The starting design, an antibody Fv, sat against a putative Se/S carrier protein-like domain-containing protein from Bacillota, its light chain covering a largely hydrophobic patch and its heavy chain reaching toward acidic helices.

Target: MEEYGLTTFKSTQFALQGESILKEEKIIFKTIPTPREVSQSCGLALLFGIDDIEEVKNLIEEKRLNIDGLYKYTKENHRAKAEKIL

Starting design: VH: EVQLQQSGADLVKPGASVKLSCTASGFTDDRYHIHWVKQRPEQGLEWIGRIFPKDGLTKYDPKFQGKATITTDTSSNTAYLQLSSLTSEDTAVYYCASPDEDNPESFAYWGQGTSVTVSS VL: DIQMTQSPASLSASVGETVTITCRASGNVIGFLAWYQQKQGKSPQLLVYSADNLADGVPSRFSGSGSGTQYSLKINSLQPEDFGSYYCQHLFQIPFTFGGGTKLEIK

A model of the two together, with the target as the first chain:
Amino acid sequence: MEEYGLTTFKSTQFALQGESILKEEKIIFKTIPTPREVSQSCGLALLFGIDDIEEVKNLIEEKRLNIDGLYKYTKENHRAKAEKIL
Amino acid sequence: EVQLQQSGADLVKPGASVKLSCTASGFTDDRYHIHWVKQRPEQGLEWIGRIFPKDGLTKYDPKFQGKATITTDTSSNTAYLQLSSLTSEDTAVYYCASPDEDNPESFAYWGQGTSVTVSS
Amino acid sequence: DIQMTQSPASLSASVGETVTITCRASGNVIGFLAWYQQKQGKSPQLLVYSADNLADGVPSRFSGSGSGTQYSLKINSLQPEDFGSYYCQHLFQIPFTFGGGTKLEIK
């Protein structure tokens, strides 16, 4: 079972801003295509460690990130699940 | 130039506590992390936990919960590792380490290590 | 917890030989893997970050590779100063565990 934090964005511009903010905050992430389990988002999402969800949530509440959604993203046996947090 | 300077060696008795220090210098801002790593004699490395001094948030390996407490004094750029209820299993060299400012995916800077010896 | 299985645990080689050390992660660490060298009595020193990026000052005879759960450190044309211990570490999710280490000794 693989568990991740995932943020999605309403636009590519917001995703690029998100990359800059996470890098500035020293949060390890990868930019990936938005998973199909998450609808109505732009084509880019940020995937990061499950243990950084609370820190990313704080950035969202401080309005430093402009996200479409924040998820717990789980992968197991070719299945993926996105549980929305915000 | 980033440097991590650790406190000197300690010889302590079982059941006591010890508090190790790691003073950081040379970082360009206050967004650095301090990690603690344990190495027992002739054994490998174990990650204990980390602190983000700017906000005081800590994360631990669950197996060190209750054994280790990481704190910071931001005015002196110093992080501390407190080890409680010491046993012979705590005899080790303890390192502080920090990621590079631009590449957080590794520990680029290491302190010189602090030897803790627990003996009766 | 993601565990790192490093192999071999020890390795004897001659100056000039090429060696490869491997780490297997029990879960996908998506390339967040570092390699360190530790000389006897010294602190670890970073060799590779993000699986395949050499740290500043590290000789080009070192290289890292891998993805997913399988990672390798290759040392070409061993030099006398390369003997010591090597560790991998993932930095994807807590705990940031290390491999068990590889002691590289002169043959």

All structures and outcomes here were computed, and none was tested experimentally. Antibody residues carry H: or L: and are numbered sequentially along each chain; unprefixed residues belong to the target.

The first trial, H:Pro104Ala/L:Phe32His, changed a CDR-H3 proline resting on Lys26 and Ile28 and a CDR-L1 ring lying against Ile28, Phe29 and Lys30. It was predicted to bind far worse than the starting baseline. No reliable pose emerged, perhaps because both mutations reduced the nonpolar cover over Ile28.

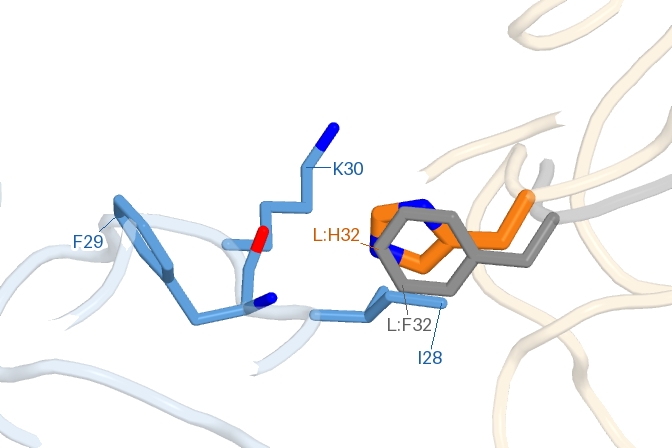
L:Phe32His beside Ile28, Phe29 and Lys30, with the old side chain gray, the new one orange and target residues blue. Here and below, any dashes link polar atoms that lie close in one sampled model; the text goes by what most predictions agree on, which may be fewer bonds.

H:Pro104Val/H:Glu105Ile/L:Phe32Leu revisited both positions and included H:Glu105, another neighbor of Ile28. It underperformed badly in silico and could not be placed with confidence. Hydrophobicity alone seemed insufficient; the proline may also have shaped the loop.

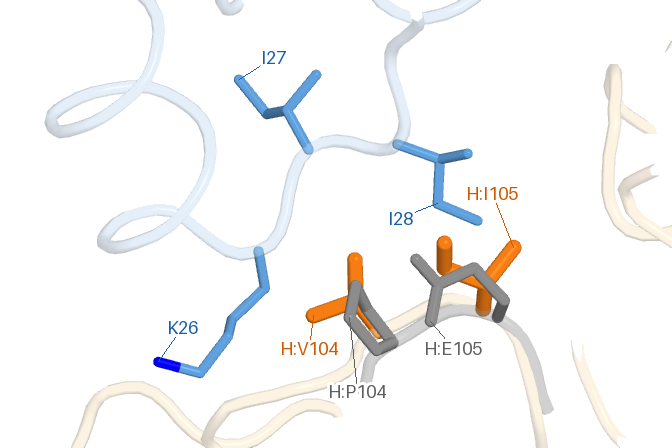
H:Pro104Val/H:Glu105Ile near Lys26 and Ile28, overlaid on the baseline pose.

Next, H:Arg50Ser/H:Asp102Arg/L:Asn28Thr replaced a salt-bridge partner of Glu55, an aspartate grazing Lys23 and an asparagine touching Glu2. Predicted binding was much worse, and the pose uncertain. Losing the bridge or putting arginine near a lysine could each have hurt.

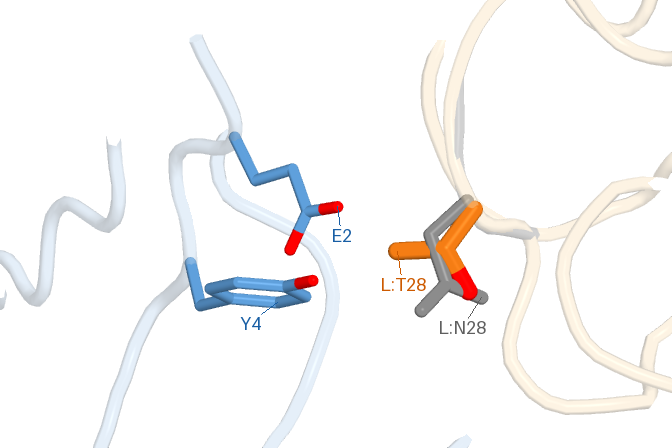
L:Asn28Thr near Glu2 and Tyr4, overlaid on the baseline pose.

L:Ile30Phe enlarged a CDR-L1 residue that leaned on Lys30. This variant far outperformed the baseline in silico and replaced it. The ring kept Lys30 and reached Tyr4 and Leu47, while L:Phe92 in CDR-L3 gained Ile28, Phe29 and Leu47. A few contacts elsewhere lapsed, but the paired rings apparently filled the hydrophobic patch more completely.

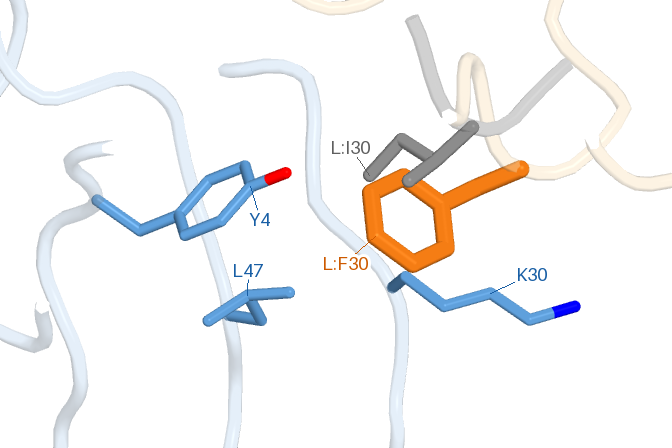
L:Ile30Phe with Tyr4, Lys30 and Leu47.

L:Gly27Arg/L:Gln93Leu altered a glycine just brushing Glu2 and a glutamine that lay against Tyr4 and Gly49 and hydrogen-bonded to the Ile50 backbone. It was predicted to bind far worse. Arginine met Glu2 and leucine preserved the packing, but the hydrogen bond vanished, and L:Phe30 and L:Phe92 both lost contacts. That bond may have helped position the rings.

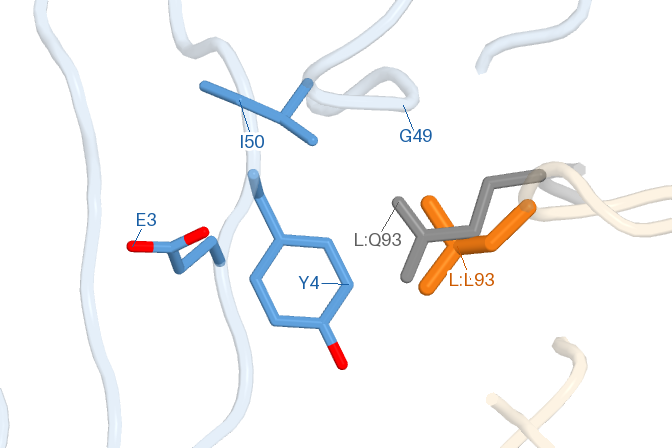
L:Gln93Leu among Glu3, Tyr4, Gly49 and Ile50.

H:Lys59Asn shortened a CDR-H2 lysine that bonded to the Asp51 backbone and formed salt bridges with Asp52 and Glu55. The mutation underperformed heavily in silico, leaving no dependable pose. Asparagine presumably lacked the reach and charge this acidic cluster called for.

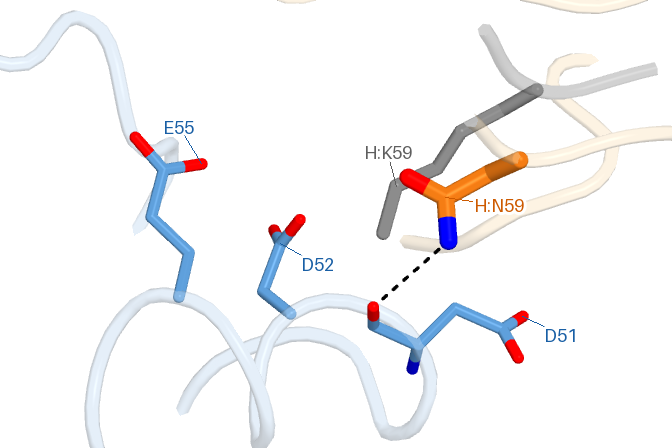
H:Lys59Asn opposite Asp51, Asp52 and Glu55.

In H:Arg31Glu/L:Phe32Asp, acids replaced a CDR-H1 arginine paired with Glu25, though close to Arg64, and the ring covering Ile28 and Phe29. Modelled binding was far worse, with no convincing placement. Repulsion from Glu25 and a charge against hydrophobic residues were both plausible causes.

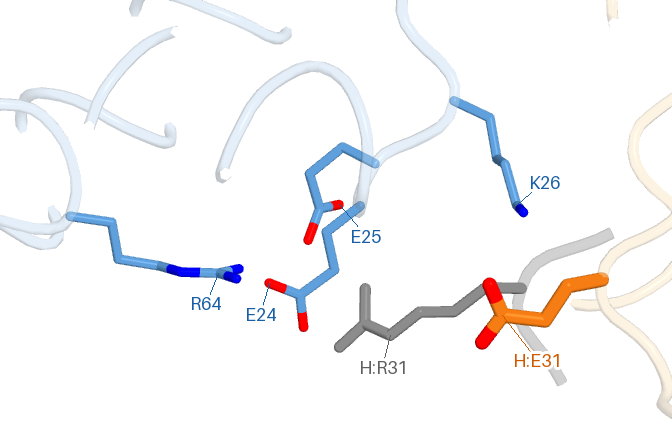
H:Arg31Glu with Glu24, Glu25, Lys26 and Arg64.

L:Ile94Thr put a hydroxyl on a CDR-L3 residue resting against Asp51. Predicted binding was essentially unchanged, and the baseline stayed. Threonine hydrogen-bonded to Asp51 and H:Lys59 gained a salt bridge there, but H:Arg50 lost one with Asp52, suggesting an even trade.

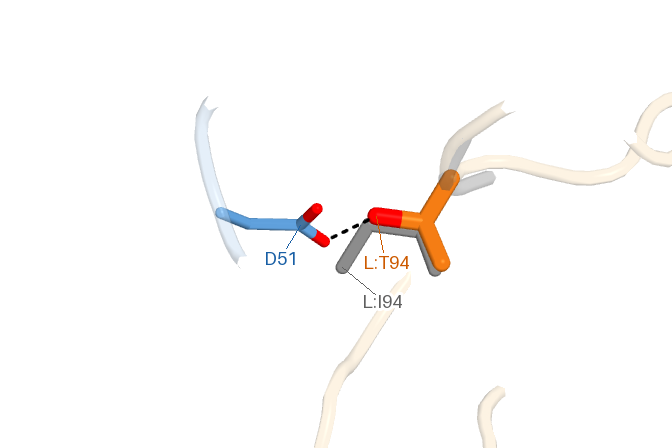
L:Ile94Thr beside Asp51.

L:Phe30Leu/L:Phe32Gly removed the CDR-L1 rings, one on Tyr4, Lys30 and Leu47, the other on Ile28 and Phe29. The pair underperformed in silico. Leucine missed Leu47, and glycine only skimmed Lys30. New polar contacts to Lys30, from the leucine backbone and H:Glu105, apparently could not repay the lost packing.

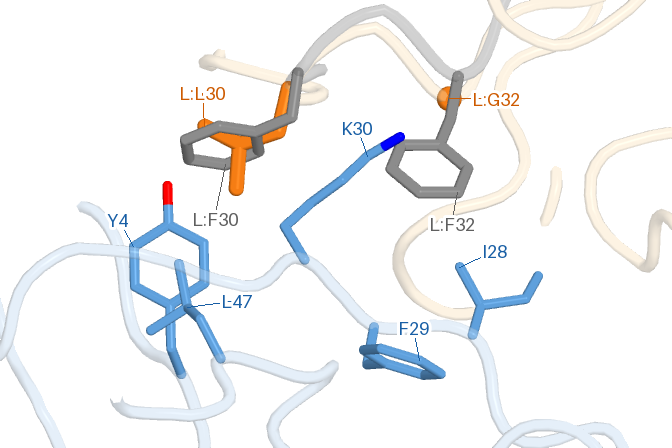
L:Phe30Leu/L:Phe32Gly facing Tyr4, Ile28, Phe29, Lys30 and Leu47.

H:Lys59Tyr returned to the lysine engaging Asp51, Asp52 and Glu55. It was predicted to bind much worse, and its pose was unresolved. With a long neutral side chain faring like a short one, positive charge looked like the missing ingredient.

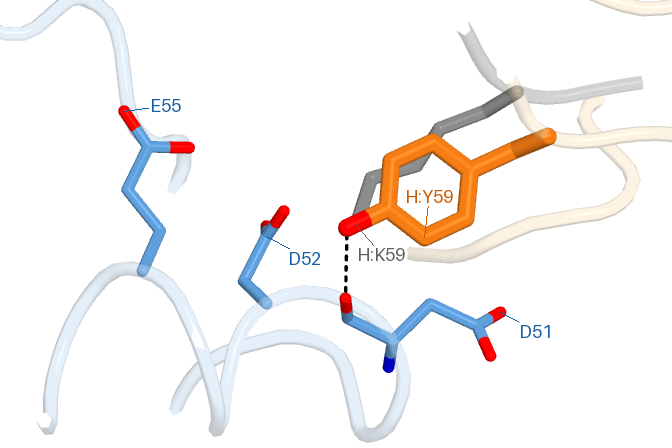
H:Lys59Tyr opposite Asp51, Asp52 and Glu55.

L:Phe32Tyr/L:Phe96Ile added a hydroxyl to the ring over Ile28 and Phe29 and changed a CDR-L3 residue with no persistent target contact. This trial underperformed in silico. Tyrosine kept its packing and even bonded to the Phe29 backbone, while L:Ile96 stayed clear of the target, so the contacts did not explain the decline.

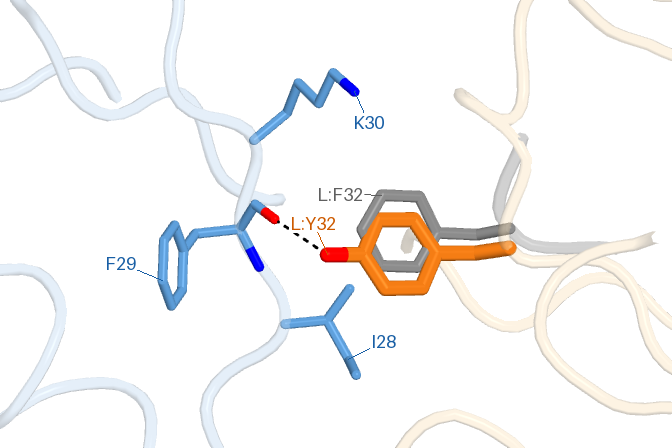
L:Phe32Tyr with Ile28, Phe29 and Lys30.

L:Phe92Leu changed the ring nestled among Tyr4, Ile28, Phe29, Lys30, Leu47 and Phe48. Predicted binding fell steeply. Leucine retained only Tyr4, and new backbone hydrogen bonds from L:Asn28 and L:Ile94 did not compensate. A broad aromatic face was probably needed to span the site.

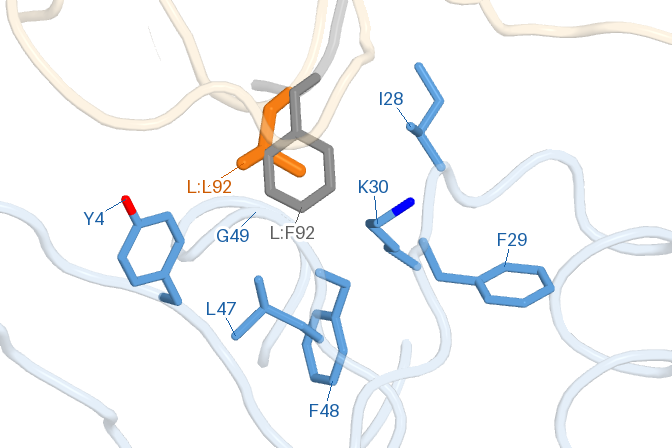
L:Phe92Leu amid Tyr4, Ile28, Phe29, Lys30, Leu47 and Phe48.

H:Arg31Leu/H:Arg50Thr/L:Phe92Asp replaced that same ring along with the arginines paired with Glu25 and Asp52, respectively. It underperformed by a wide margin in silico and found no trustworthy pose. Aspartate in the hydrophobic patch was a likely liability, though the lost salt bridges could also have contributed.

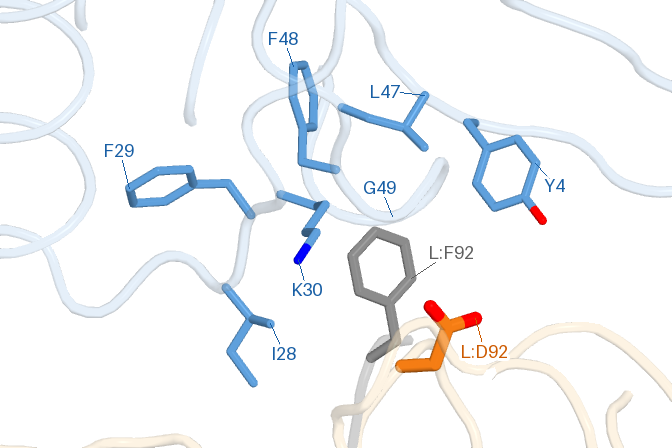
L:Phe92Asp near Tyr4, Ile28, Phe29, Leu47 and Phe48, overlaid on the baseline pose.

H:Asp55Asn/L:Ile94Ala neutralized a CDR-H2 aspartate lacking any stable target contact and trimmed the isoleucine against Asp51. The pair was predicted to bind better and became the baseline. Asparagine just reached Glu55, and alanine still touched Asp51, adding a backbone hydrogen bond. H:Lys59 traded its Glu55 bridge for one with Asp51, while H:Arg50 released Asp52. Less negative charge or less bulk near these acids may have helped.

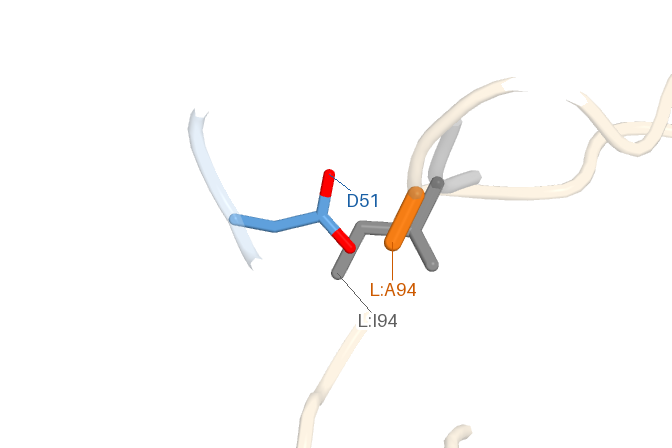
L:Ile94Ala beside Asp51.

L:Phe30Asp swapped the ring on Tyr4 and Leu47 for an acid. Against the new baseline, it underperformed in silico. Aspartate formed a salt bridge with Lys30 but gave up both packing partners, which were apparently worth more.

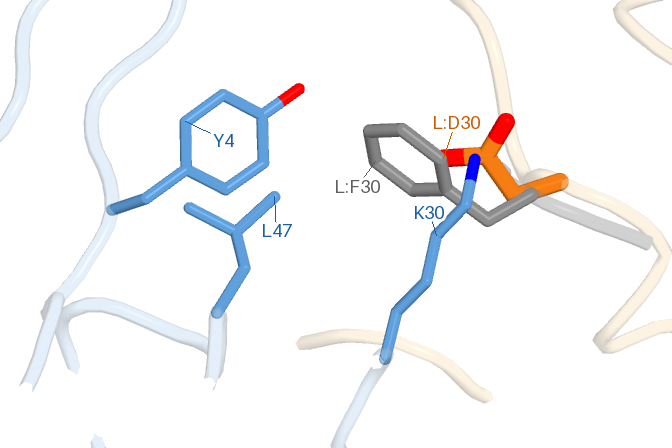
L:Phe30Asp with Tyr4, Lys30 and Leu47.

H:His33Ile/H:Phe107Leu/L:Phe32Val changed a CDR-H1 histidine lightly touching Glu25 and Lys26, a CDR-H3 residue without lasting target contact, and the ring that now met only Ile28. It outperformed the baseline in silico and was carried forward. Isoleucine settled against Lys26, valine kept Ile28, H:Phe52 gained Glu25 and Lys26, and H:Arg31 bonded to the Glu24 backbone and moved clear of Arg64. A closer fit around Lys26 may explain the gain, though no single mutation could be credited.

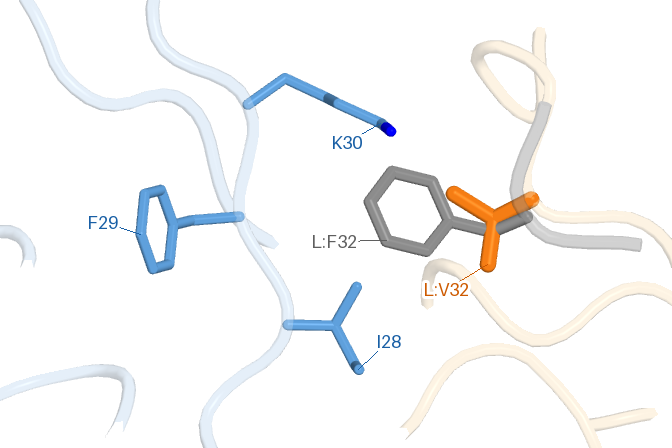
L:Phe32Val with Ile28, Phe29 and Lys30.

H:Phe52Ile replaced the CDR-H2 ring lying on Glu25 and Lys26. It was predicted to bind about equally well, so the baseline stood. Isoleucine made only faint contact with either, and H:Arg31 lost its Glu24 bridge, but a new salt bridge from H:Asp29 to Lys26 may have offset this.

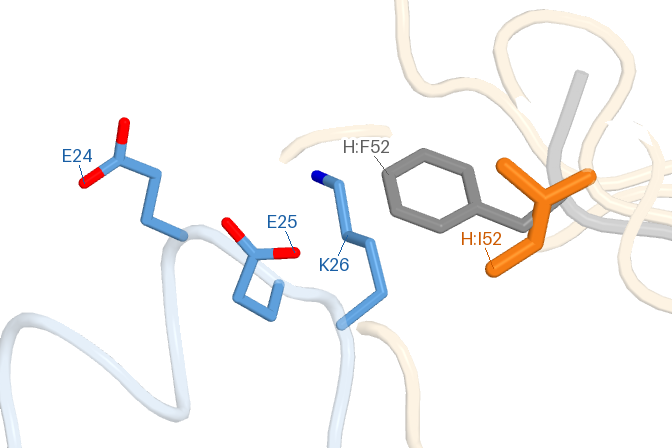
H:Phe52Ile near Glu24, Glu25 and Lys26.

The best design thus carried H:His33Ile/H:Asp55Asn/H:Phe107Leu/L:Ile30Phe/L:Phe32Val/L:Ile94Ala. It had a confidently modelled interface and was predicted to bind far better than the start.

Final design: VH: EVQLQQSGADLVKPGASVKLSCTASGFTDDRYIIHWVKQRPEQGLEWIGRIFPKNGLTKYDPKFQGKATITTDTSSNTAYLQLSSLTSEDTAVYYCASPDEDNPESLAYWGQGTSVTVSS VL: DIQMTQSPASLSASVGETVTITCRASGNVFGVLAWYQQKQGKSPQLLVYSADNLADGVPSRFSGSGSGTQYSLKINSLQPEDFGSYYCQHLFQAPFTFGGGTKLEIK

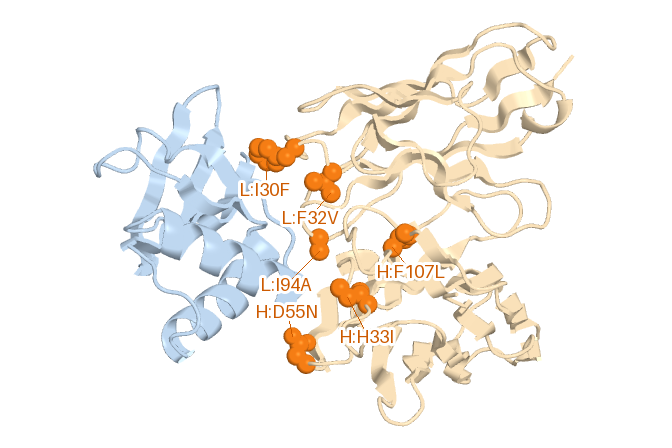
The final complex, with the target pale blue, the binder pale orange and side chains that differ from the start as orange spheres.

The predictions favored aromatic rings at L:30 and L:92 over the patch around Tyr4, Ile28, Phe29 and Leu47, and lysine at H:59 facing Asp51 and Asp52. Those positions had the clearest support, from single mutations. Combined mutations more tentatively favored keeping H:Arg31 by Glu24 and Glu25, H:Pro104 on Ile28 and L:Gln93 at the Ile50 backbone. They also suggested nonpolar residues at H:33 and L:32, a neutral H:55 and a small L:94, while H:52 tolerated either phenylalanine or isoleucine. The changes to avoid were neutralizing H:59, shrinking the L:30 or L:92 ring, and trading hydrophobic packing for an acid, even one that gained a salt bridge.